Mutations in a helical minibinder against a Bacillaceae ribonucleotide reductase stimulatory protein

The starting design was a 66-residue minibinder that laid two helices across a loop-rich surface of the ribonucleotide reductase stimulatory protein from Bacillaceae. All structures and binding changes described here came from computation, not experiment.

Target sequence: MLIAYLSLTGNVREFVEKTGMKSVEINYSDPCEEMDEPFIVIVPSYDEQITEVISSFVDYQMNRSHLIGFVGSGNLNFDGDYCFNAKDLSKKYNKPLLYTFEFSGTNNDLLNFKEELNHYAGTGIK

Starting design: SPAEERERKRRQLAKDLAILQSLIDSLAARIKAMKPSKDRKRLRKRLRVHRQILAGARAKFQAKFG

The two are predicted to dock like this:
């Protein structure tokens, strides 16, 4: 299971580093990188252009066929727009929104995130 | 080395914040061109939150690397 992610304030990058999992940082300016194993995408909440960048990544080559789901990084000050990029992507690709967290996440966020991933990434058979 | 790693992290975060600034400027221009509406009001709130996020991130950047 790989983590693909985009970070523009360092918050998502910090969360991903804390997981200790294999990861690929999506290049905002050139999101065309092949994924050849199951992956999730962690998405910050900024602007519809983020959705476009993530879509370019997911639609590249065979990436979409490996996509498990999305995770949102947000800020509750957005109120109804909390994690809107991740929510929009989840709807667009008909893939689950696996987890949401604020800023760089808490220790409980790390535990809950990894527990949620086990539902989707456990050997894939049982 | 620790010093090289710190400088690499500084450069990447500086580049990230520049991208976020350009997204904020684009949003501000979009809002300025819109007629009064529920959508415009929602986007003005989004812009306000983005500006707060960027200001906080710049302050953290300065404290860590300045």

Binder helix 1 ran from target T9 and R13 past L8 and Y28 to E48 and Q49. Helix 2 covered target Y46 and F78 and paired basic side chains with target E48, D79 and D81. Each variant was made from, and compared with, the current lead, initially the starting design.

L23I altered a helix 1 leucine that rested against target Y28 and Q49. With L23I in place, predicted binding stayed about level, and the mutation was not kept. The isoleucine retained target Y28 and touched D47 instead of Q49, apparently an even trade.

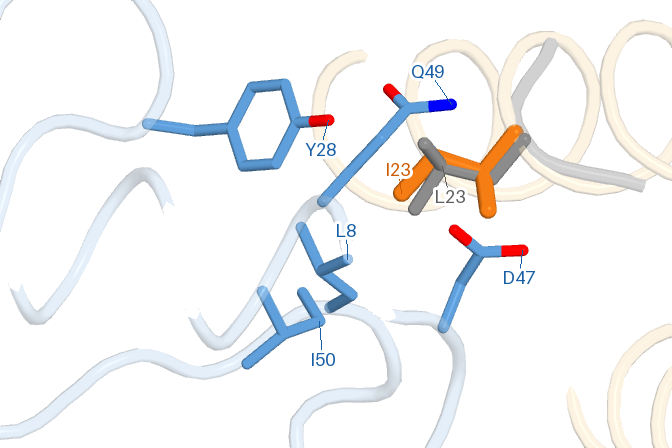
Binder mutation L23I, with the old side chain in gray, the new one in orange, and target L8, Y28, D47, Q49 and I50 in blue. Here and below, any dashes link polar atoms that lie close in one sampled model; only those that persist from model to model count as bonds in the text.

R46I replaced a helix 2 arginine that formed salt bridges with target E48 and D81 and lay against F78 and F84. With R46I installed, the design was predicted to be an inferior binder. The isoleucine reached only target F78. Arginine probably suited this site because its long stem can cover aromatic rings while its charged tip pairs with acids.

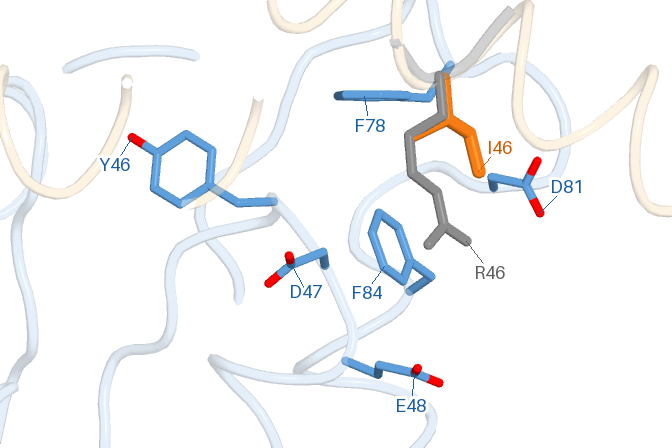
Binder mutation R46I beside target E48, F78, D81 and F84.

L20T+S26H changed two helix 1 residues: L20 packed against target Y46, and S26 grazed target Q49. The pair was expected to weaken binding. Binder T20 hydrogen-bonded to the backbone of target L8, and H26 to target Q49, but position 20 left target Y46 and binder R46 lost its bridge to target E48. The new hydrogen bonds may not have repaid the lost packing, although neither mutation was tested alone.

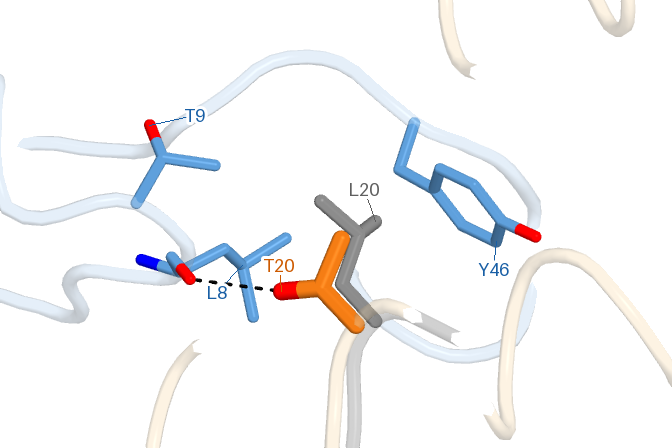
Binder mutation L20T beside target L8, T9 and Y46.

I31V+R58Q changed one residue in each helix, neither in steady contact with the target. Under these mutations, the computed affinity hardly moved. Both replacements also stayed clear of the target, consistent with positions outside the interface.

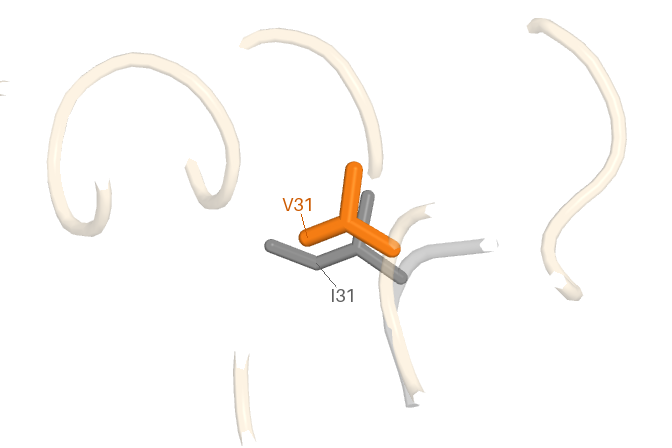
Binder mutation I31V, with no target residue near enough to draw.

K9F+Q12N altered helix 1, where K9 had no lasting target contact and Q12 leaned on target R13 and hydrogen-bonded to E25. With both in place, predicted binding fell sharply. The complex could not be modelled reliably, so the new contacts were unknown. The shorter asparagine may have failed to reach target E25, but an effect of the phenylalanine could not be excluded.

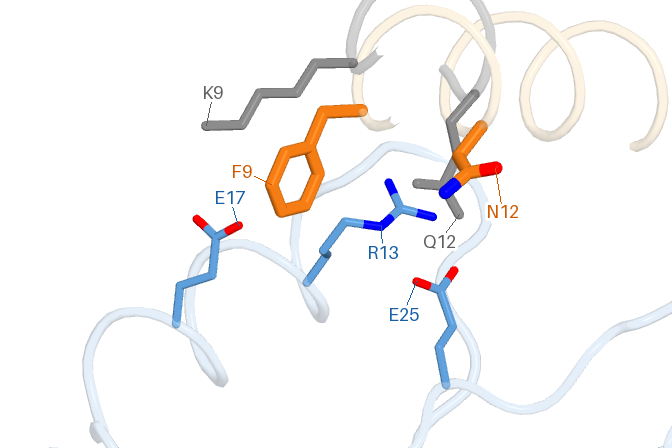
Binder mutations K9F+Q12N with target R13, E17 and E25.

L17I+L27M replaced two helix 1 leucines, the first packed against target T9 and the second just brushing target D47. With the pair installed, the design was modelled as a poorer binder. Binder M27 and R30 engaged target D47, but I17 lost target T9, and the links from binder Q12 to target E25 and binder R46 to target E48 broke. Branching near the backbone may have fitted position 17 badly, though the two effects were not separated.

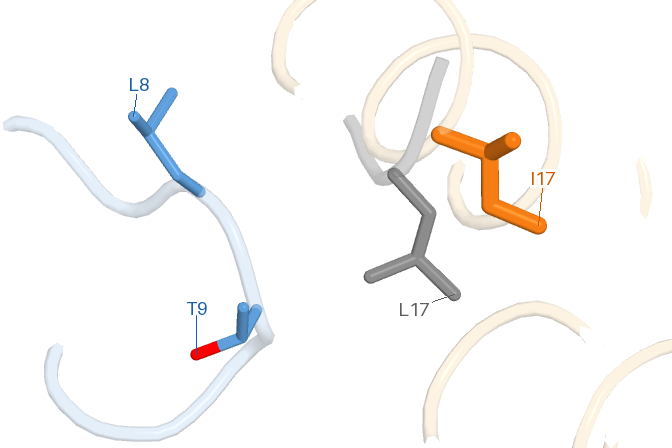
Binder mutation L17I beside target L8 and T9.

K64E reversed a charge near the end of helix 2, at a residue with no stable target contact. It was expected to leave binding essentially as it was. The glutamate found no partner either. Binder L17 lost its contact with target T9, suggesting that this contact alone mattered little.

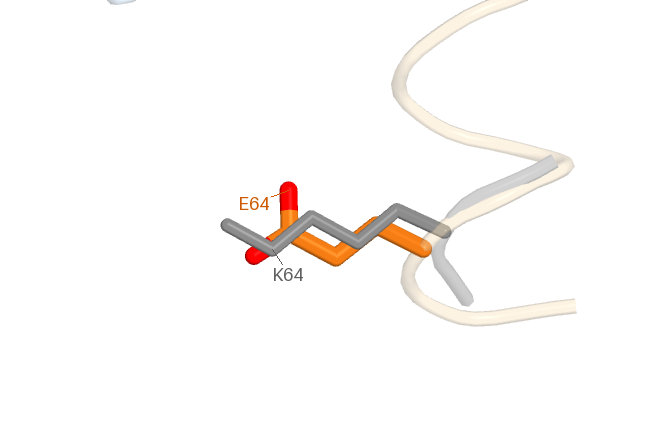
Binder mutation K64E, with no target residue within drawing range.

H50M replaced a helix 2 histidine that sat against target Y46 and F78 and hydrogen-bonded to the Y46 backbone. Under H50M, the predicted affinity moved strongly upward, and this variant became the current lead. The methionine kept both aromatic contacts without the hydrogen bond, while binder L23 gained packing against target D47 and I50. The rigid, polar histidine ring was plausibly a poor fit beside these aromatic residues, costing more to bury than its hydrogen bond returned.

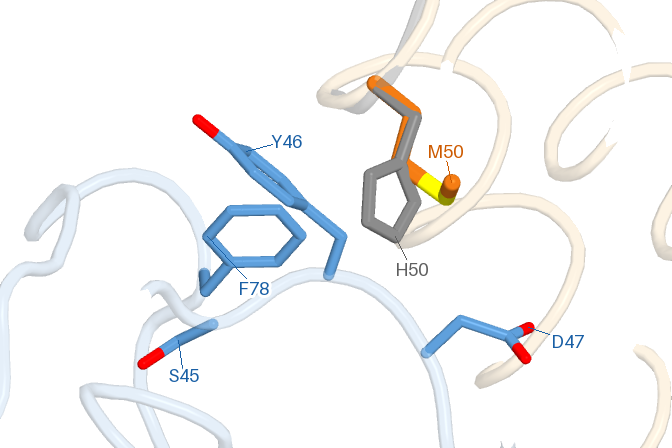
Binder mutation H50M beside target S45, Y46, D47 and F78.

R46M+I53F changed the arginine that engaged target E48, D81, F78 and F84, along with a helix 2 isoleucine then seated on target Y46, N75 and F78. With both in place, modelled binding dropped steeply. Binder M46 touched target D47 and F84 but made no salt bridges, and F53 exchanged target F78 for F103. Binder M50 also came off F78. Lost charge pairing and crowding by the larger ring could both have contributed.

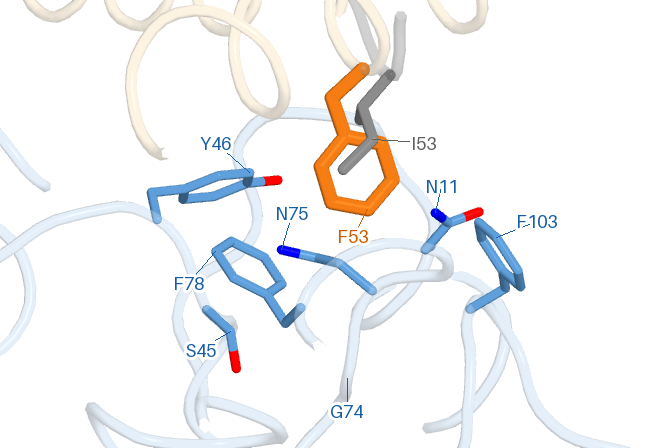
Binder mutation I53F among target Y46, N75, F78 and F103.

L13K+K45I replaced a helix 1 leucine lying on target T9 and a helix 2 lysine salt-bridged to target D79. With these installed, the design was predicted to be a weaker binder. Binder K13 sat near the positive target R13, I45 only skimmed target N77, and binder A57 lost target T9. Charge repulsion and the missing bridge were both plausible causes.

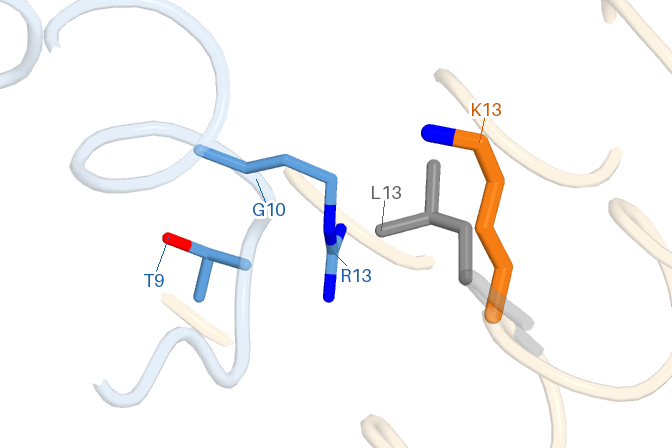
Binder mutation L13K beside target T9, G10 and R13.

D39E lengthened an acidic helix 2 residue that had no regular target partner. It was expected to leave binding about the same. The glutamate likewise made no steady contact, as suited a conservative change away from the interface.

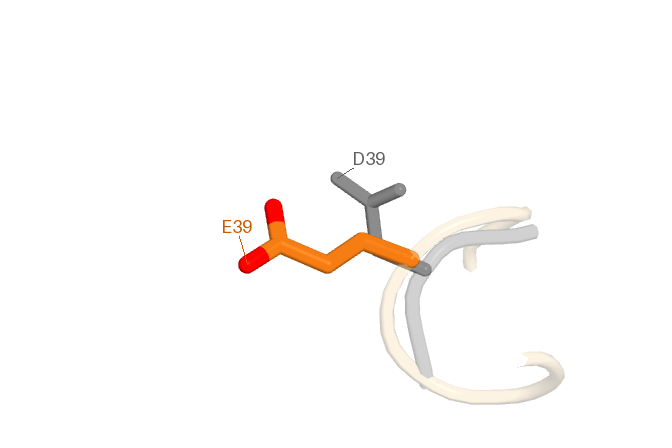
Binder mutation D39E, with no target residue close enough to show.

I19V shortened a helix 1 side chain that contacted target L8 and Y28. Under I19V, the modelled affinity did not move appreciably. Valine kept both contacts, so the extra carbon of isoleucine appeared dispensable.

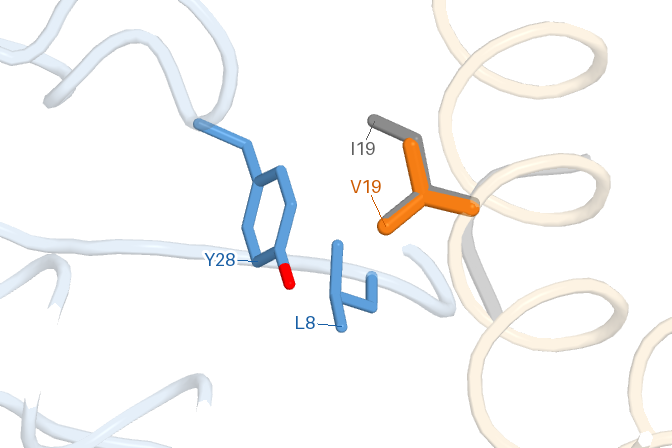
Binder mutation I19V beside target L8 and Y28.

K45R replaced the lysine that packed and paired with target D79. With K45R in place, computed binding held roughly level, and the H50M design remained the current lead. The arginine left D79 and hydrogen-bonded to the backbone of target N77, which may have offset the lost bridge.

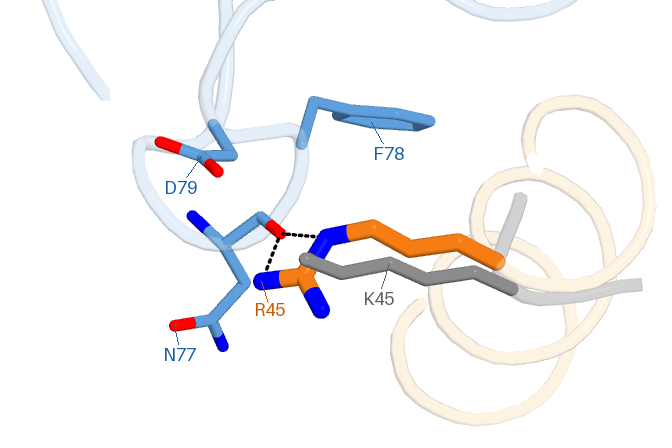
Binder mutation K45R beside target N77, F78 and D79.

L13D+D16W changed the leucine on target T9 and a helix 1 aspartate that touched target L8 and bridged to R13, close to the like-charged E25. With both installed, the design was predicted to be a far inferior binder. Binder D13 made no steady contact, W16 kept only target L8, and binder Q12 lost target R13 and E25. The polar network around target R13 seemed to have come apart, though neither mutation could be singled out.

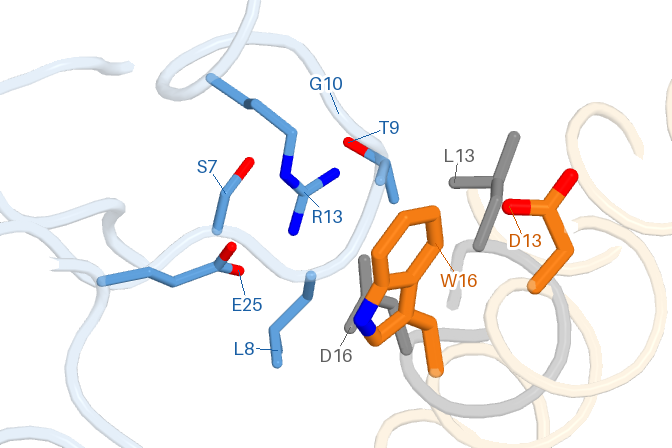
Binder mutations L13D+D16W with target L8, T9, R13 and E25.

D16V+R42S removed the same aspartate, the partner of target R13, together with a helix 2 arginine bridged to target D81. The combination was expected to weaken binding greatly. No dependable bound structure emerged, so contacts could not explain the result. Both variants lacking binder D16 fared badly, which suggested a role for its salt bridge, but each carried a second mutation.

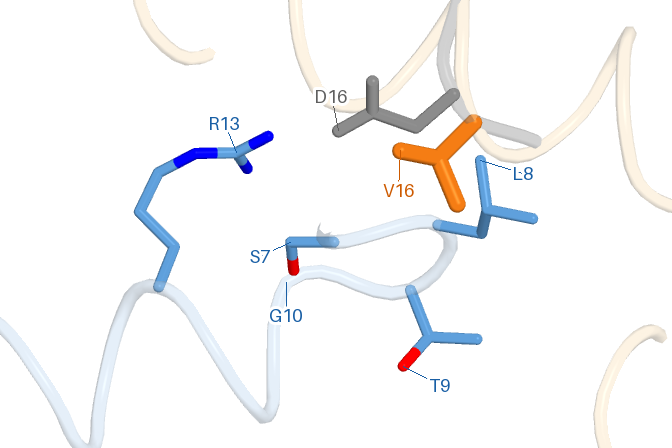
Binder mutation D16V, laid onto the earlier design's pose, with target S7, L8, T9, G10 and R13.

L23I+M50S changed the leucine then packed against target D47, Q49 and I50, and the methionine lying on target Y46 and F78. Under this pair, the predicted affinity moved upward, and the variant became the current lead. Binder I23 contacted target Y28 and Q49 and made a backbone hydrogen bond to Q49, while S50 scarcely reached the two aromatic residues. Binder L20 gained target L8, and binder L27 and R30 gained target D47, although binder R46 lost target E48.

The small serine may have let helix 1 settle more closely while still avoiding the histidine ring. L23I alone had been neutral in the starting design and M50S was never tested alone, so the gain could be assigned only to the pair.

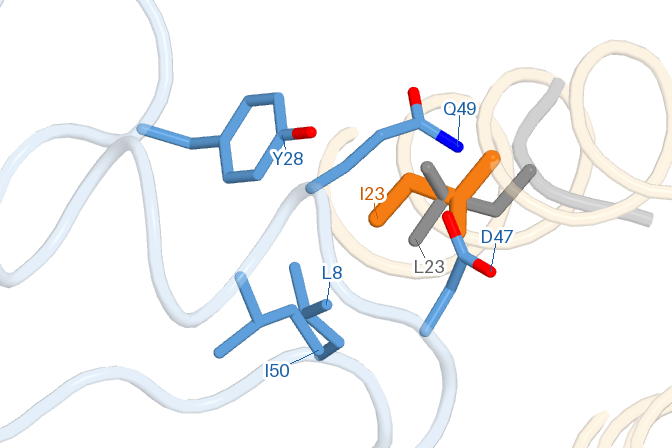
Binder mutation L23I beside target L8, Y28, D47, Q49 and I50.

K60Q neutralized a helix 2 lysine in marginal contact with target N11 and E14. With K60Q in place, predicted binding stayed near level, and the mutation was not kept. The glutamine made no steady contact, implying that the lysine had contributed little.

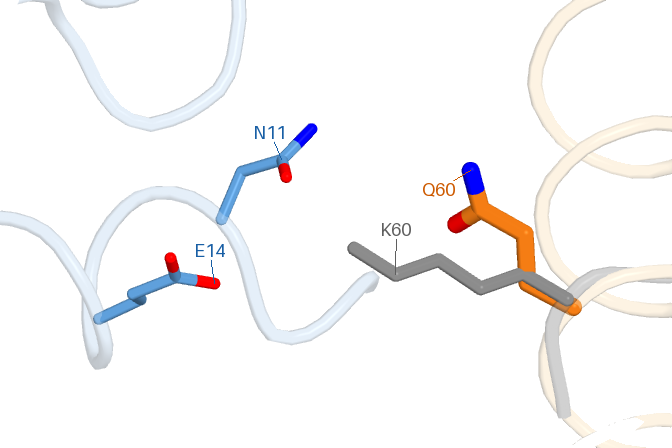
Binder mutation K60Q with target N11 and E14.

The best design overall carried L23I+H50S relative to the start, with position 50 having passed through methionine. It was predicted to bind far better than the starting design, and its interface was modelled with confidence.

Final design: SPAEERERKRRQLAKDLAILQSIIDSLAARIKAMKPSKDRKRLRKRLRVSRQILAGARAKFQAKFG

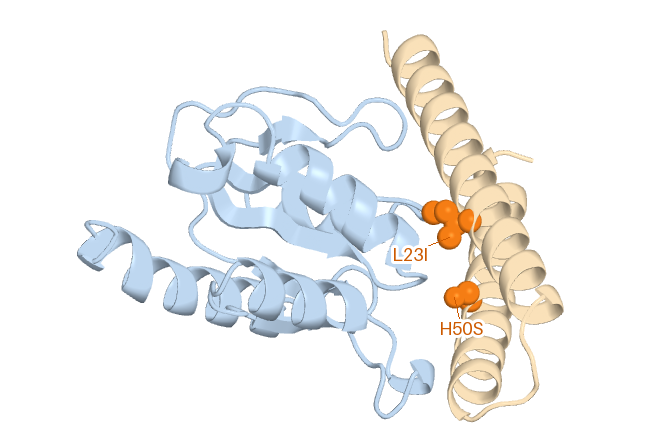
The whole final complex, with the target in pale blue, the binder in pale orange, and the changed binder side chains I23 and S50 as orange spheres.

The predictions favored a binder with a strip of aliphatic side chains flanked by matched charges. On helix 1, binder L13, L17, I19, L20 and I23 covered target L8, T9, Y28, Y46 and Q49, with valine tolerated at 19. On helix 2, binder V49 and I53 covered target F78 and its neighbors. At binder position 50, methionine was favored over histidine, and serine combined with I23 did better still. Around this strip, the favored designs kept binder Q12 and an acidic D16 by target R13, and basic binder residues at 30, 45 and 46 facing target D47, E48, D79 and D81. Binder R46, which offered both charge and packing, had the most direct support among these.

The predictions argued against a nonpolar residue at binder position 46. Less certainly, because the mutations came in pairs, they also disfavored losing the acid at 16, shortening Q12, placing a charge at 13, making 20 polar or putting a large ring at 53. Changes at the peripheral binder positions 31, 39, 58, 60 and 64 brought no predicted benefit.